The binder covered a mixed surface on the bacterial type VI secretion system lipoprotein TssJ: a small helix bearing aliphatic side chains, strands carrying both charged and aromatic residues, and the neighbouring proline-rich loops. It was an 86-residue minibinder that met this surface with its second and third helices.

Target sequence: MWGKGCAGALLAFGLCGCTGGLDPAMVPVEAKISGTVWFRGPWPPPDSLLDLRVVAFQVYPPTNVLEEVLGGRALFSERLPAAPSVERASYEITVPQPPMVFRYIIVAQQYGPDIFRHWRVIGVYTRDTVSYRPDSLWVEPGGVYPNVNIQVDFERLPPQPFP

Starting binder sequence: DEFVRRIIRRQERLFDRAAGNESISEEDIMREFRRSLRALIRLLASIGTSEAGARERREIAQAIFDLLQLYQDFRVRRRRRRRRLQ

Every gain, loss and lack of effect described here was estimated by computation, as was every structure, and none was measured. Each variant carried one edit and was compared with the parent sequence, the best design at that point.

## Variant 1: R83Q

R83Q replaced an arginine near the end of binder helix 3 that lay against target V29. Predicted binding was essentially unchanged, and the edit was not kept. Glutamine still reached V29, suggesting that this contact needed no positive charge, although binder R79 and R80 lost their packing against target P96 and E30, respectively.

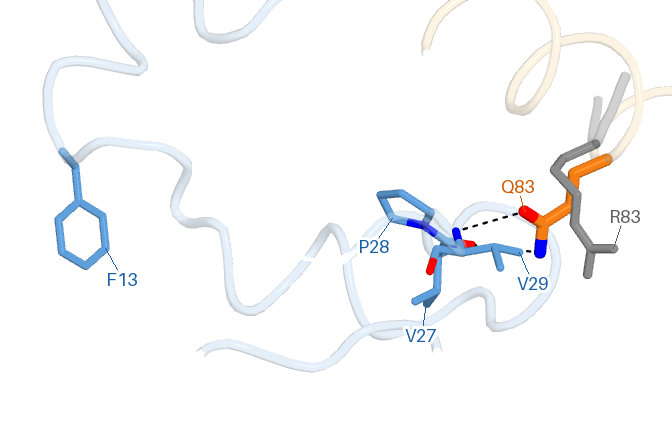
R83Q beside target P28 and V29, with the old side chain in gray, the new one in orange and target residues in blue. Throughout, dashed lines are the polar contacts of just the one model drawn; the description keeps to bonds found in a majority of the models.

## Variant 2: L68Y

In the middle of helix 3, L68Y put tyrosine in place of a leucine that rested on target F76. The variant scored far below the parent sequence. It could not be placed on the target with confidence, so its contacts offered no explanation. Possibly the larger, hydroxyl-bearing ring did not fit a nonpolar site that accommodated leucine.

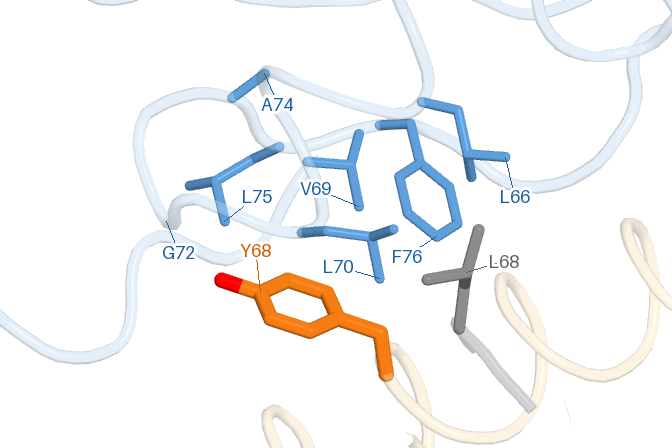
L68Y with target V69, L70 and F76 among the surrounding residues.

## Variant 3: R75L

Binder R75, on helix 3, only grazed target L75, P96 and Q97 before it was changed to leucine. The edit was predicted to be tolerated, but was not carried forward. The leucine settled against target P96 as binder R79 lost that contact, while binder L68 reached target V69 and binder V76 reached target E30. These small rearrangements apparently brought no net benefit.

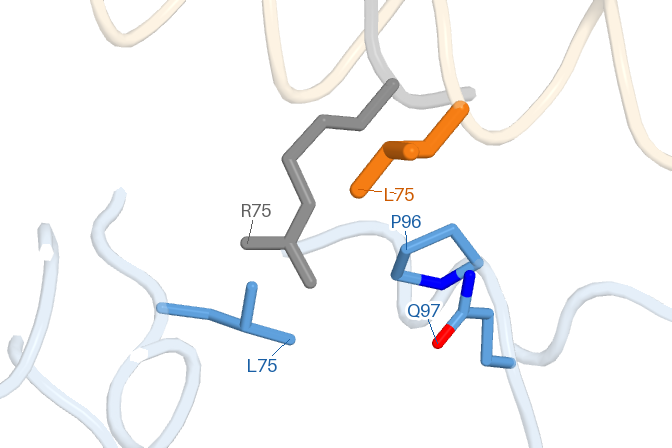
R75L near target L75, P96 and Q97.

## Variant 4: R75G

R75G removed the same lightly engaged side chain altogether. This variant scored about level with the parent sequence, which was retained. Glycine made only a glancing contact with target P96, and its acceptance suggested that the arginine contributed little in this pose.

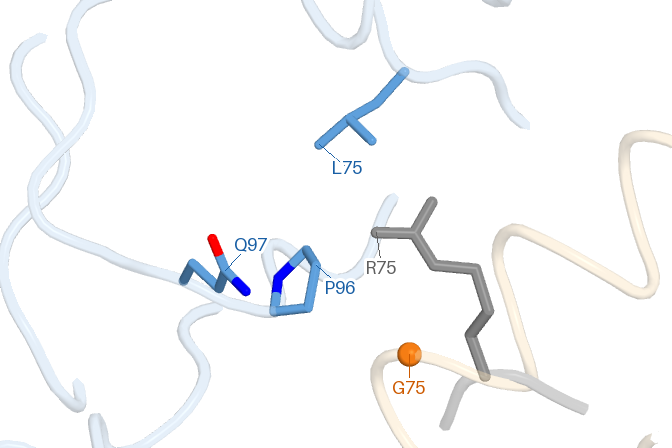
R75G near target L75, P96 and Q97.

## Variant 5: A61T

A61T enlarged a helix 3 alanine that just brushed target I115. Predicted binding was improved, and the variant became the parent sequence. Threonine packed against target D51, and the binder shifted, bringing its I41 onto target I115 and its R58 against target R79, despite their like charges. Binder F65, Q69 and Q72 gave up packing against target L66, F76 and L75, respectively. A small polar side chain plausibly suited the space beside the aspartate, though the benefit may also have come from the new pose.

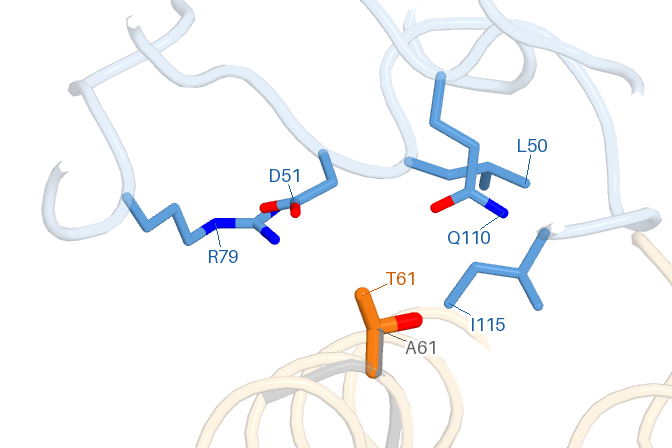
A61T with target D51, R79 and I115, the old binder superimposed on the new pose.

## Variant 6: R79A

Binder R79, late in helix 3, lay against target Q97 and hydrogen-bonded to it. Shortening it to alanine was predicted to impair binding. Alanine scarcely reached target P96, and binder Q72 lost its hydrogen bond to the backbone of target A74 while regaining contact with target L75. Losing the long hydrogen-bond donor at the Q97 loop was a likely cause.

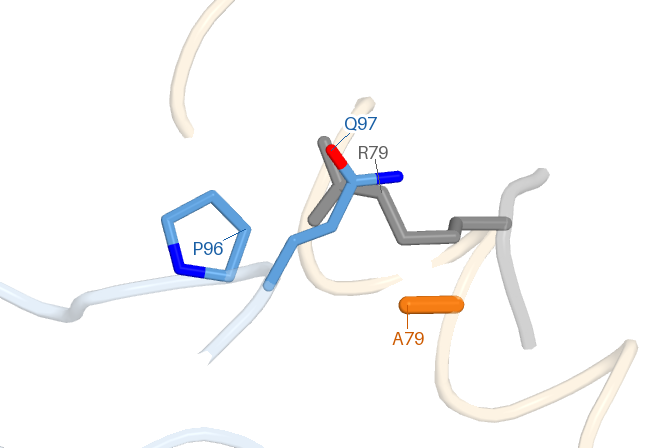
R79A beside target P96 and Q97.

## Variant 7: Q69W

Q69W introduced tryptophan on helix 3, where glutamine now had only marginal contact with target F76. The variant scored below the parent sequence. The indole packed against target F76 and E78, but the binder moved, gaining contacts near the start of helix 3 while its F33 and I41 came away from target L70 and F116. The added packing may not have repaid the loss of these hydrophobic contacts from helix 2.

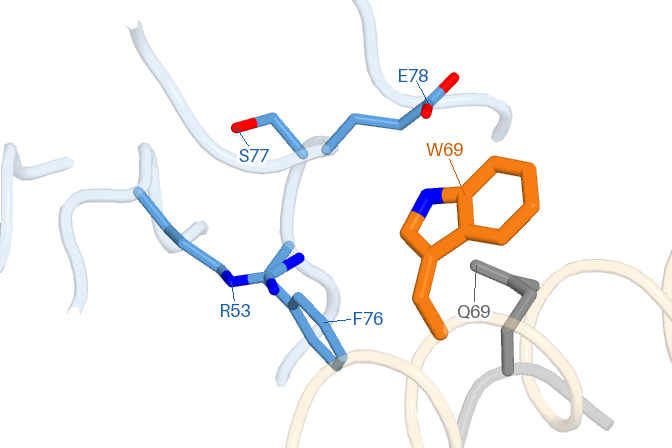
Q69W among target R53, F76, S77 and E78.

## Variant 8: R75Y

In the parent sequence carrying T61, binder R75 skimmed target L70, G71 and G72. Its replacement by tyrosine was predicted to be severely damaging. The ring found no stable partner, and in the shifted pose binder I41 left target I115 and binder R58 left target R79, although binder R80 formed a salt bridge with target E30. Since leucine and glycine had been tolerated, albeit in the earlier pose, aromatic bulk seemed a likelier cause than lost charge.

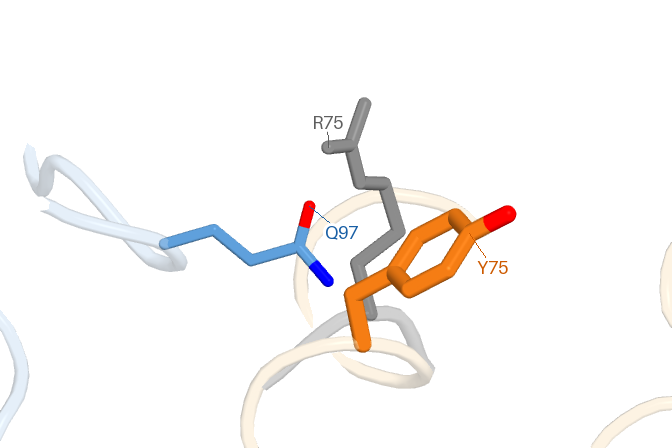
R75Y with target Q97, the old binder superimposed on the new pose.

## Variant 9: L37R

On helix 2, L37R placed a charge where leucine lightly touched target L70 and F116. Predicted binding was greatly reduced. Arginine lay along target L70 and hydrogen-bonded to its backbone, but the pose changed, separating binder I41, R58 and T61 from target I115, R79 and D51. New polar contacts probably could not offset the cost of a charge in these nonpolar surroundings.

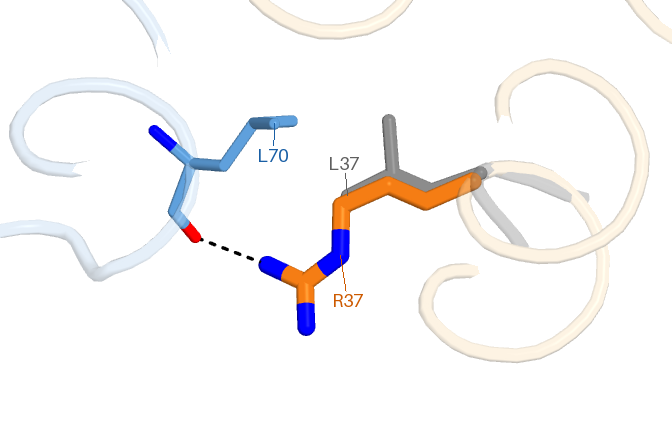
L37R beside target L70, with the old binder overlaid on the new pose.

## Variant 10: F65L

Binder F65, central to helix 3, nestled against target R53, F76 and W119. With leucine in its place, the variant scored below the parent sequence. Leucine retained R53 and reached target D51 and I115 as the binder shifted, but no longer met F76 or W119. The phenyl ring was presumably the better match for these aromatic neighbours.

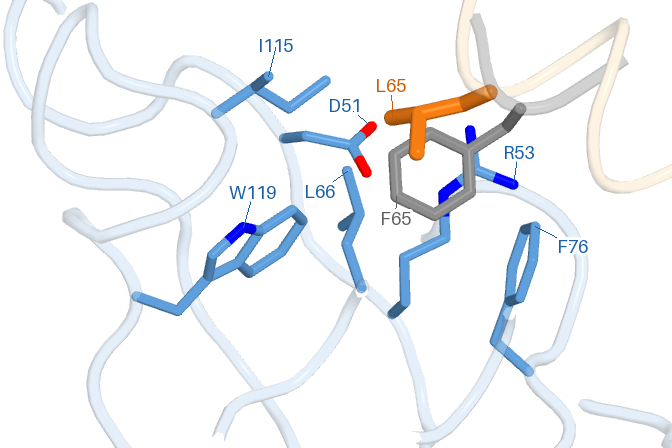
F65L among target D51, R53, F76, I115 and W119.

## Variant 11: I64L

I64L exchanged a helix 3 isoleucine, seated on target I115, for its isomer. The edit was predicted to impair binding severely. Leucine still touched I115, so the local contact did not explain the size of the effect. The different branching may have acted through the pose, in which binder T61 took the place of binder I41 against target I115, and binder R58 parted from target R79.

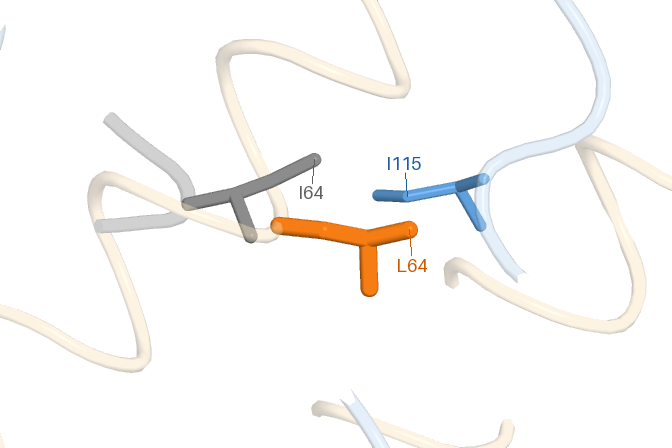
I64L beside target I115.

## Variant 12: R79H

R79H substituted histidine for the binder arginine that hydrogen-bonded to target Q97. Predicted binding was reduced. Histidine contacted target V29, E30 and P96 and hydrogen-bonded to the P96 backbone, but Q97 was released, and a shift again drew binder I41 and R58 off target I115 and R79. The shorter side chain seemed to find partners at the expense of the wider fit.

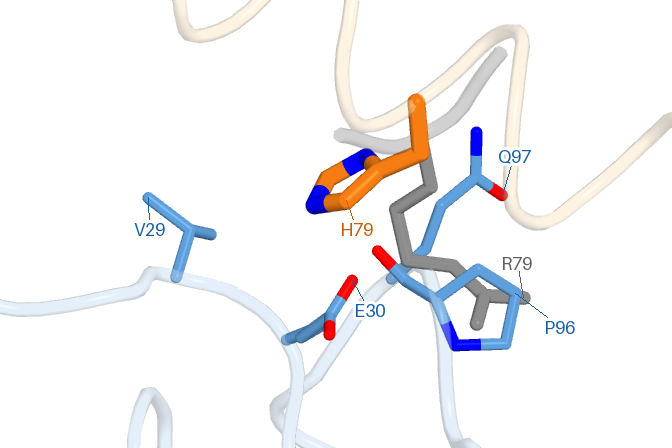
R79H with target V29, E30, P96 and Q97, the old binder overlaid on the new pose.

## Variant 13: R58W

Early in helix 3, binder R58 lay against target R79, placing like charges close together. Changing it to tryptophan was predicted to be damaging. The indole covered target L50 and R79, but as the pose moved, binder T61 lost target D51, binder L68 lost target L70, and binder Q62 traded its hydrogen bond to target R53 for others. Any relief of repulsion was apparently outweighed by this rearrangement.

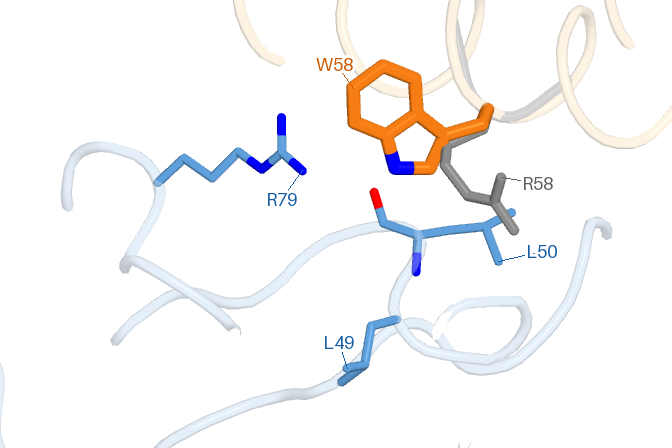
R58W near target L50 and R79, with the old binder superimposed on the new pose.

## Variant 14: Q62D

Q62D put a negative charge on helix 3, where glutamine had hydrogen-bonded to target R53. The variant scored far above the parent sequence and replaced it. Aspartate formed salt bridges with target R53 and R79, with the rest of the interface undisturbed. It also lay near the negatively charged target D51, but attraction to the arginines probably outweighed that repulsion.

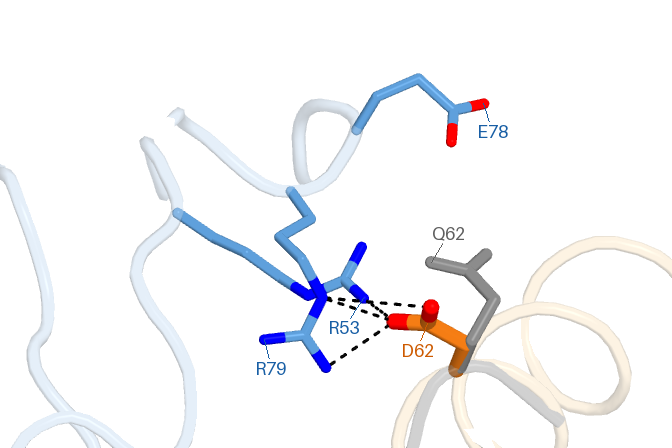
Q62D with target R53, E78 and R79.

## Variant 15: R79H with D62 present

R79H was made again, now in the parent sequence carrying T61 and D62, where binder R79 still packed against and hydrogen-bonded to target Q97. Predicted binding was sharply reduced, and the edit was discarded. Histidine stayed against Q97 without the hydrogen bond, and binder D62 no longer lay close to target D51. Every replacement of this arginine had forfeited the bond to Q97, suggesting that its reach and donor groups mattered.

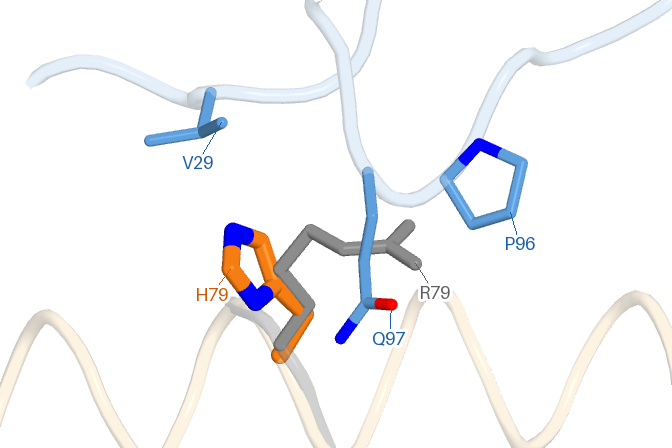
R79H with target V29, P96 and Q97, the old binder laid over the new pose.

## The final design and the preferences of TssJ

The best design was variant 14, which combined A61T and Q62D. It scored far above the starting design, and its interface was predicted with confidence.

Final binder sequence: DEFVRRIIRRQERLFDRAAGNESISEEDIMREFRRSLRALIRLLASIGTSEAGARERREITDAIFDLLQLYQDFRVRRRRRRRRLQ

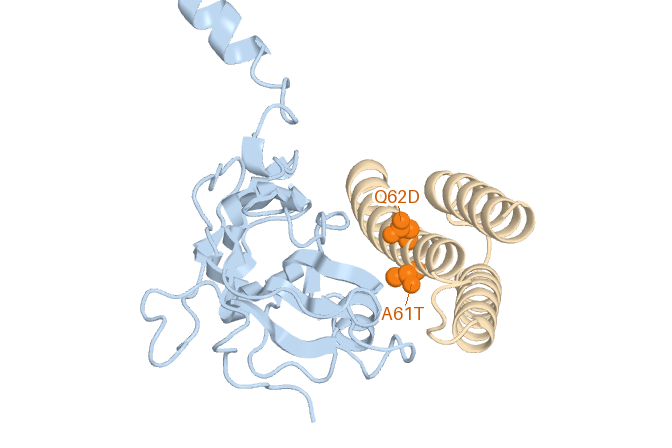
The final complex, with the target in pale blue, the binder in pale orange and the changed side chains, T61 and D62, as orange spheres.

On the charged strands and adjoining loop, the predictions favored an aspartate at binder position 62 to pair with target R53 and R79, next to a threonine at 61 against target D51. In the hydrophobic centre, they favored an aromatic binder F65 against target R53, F76 and W119, a β-branched I64 on target I115, and an aliphatic L68 against target V69, L70 and F76. Nonpolar F33, L37, I41 and L44 on binder helix 2 covered target L70, I115 and F116, though only L37 was varied. At the far end, the preferred partner for target Q97 was the long, hydrogen-bonding binder R79.

Binder positions 75 and 83 accepted smaller side chains in the starting pose, without benefit. The predictions disfavored large aromatics at binder positions 58, 68, 69 and 75, arginine at 37, leucine at 64 or 65, and shorter residues at 79. New local contacts seldom helped when they displaced the binder from those it already had, whereas the largest predicted gain came from complementing the target's charge within the existing pose.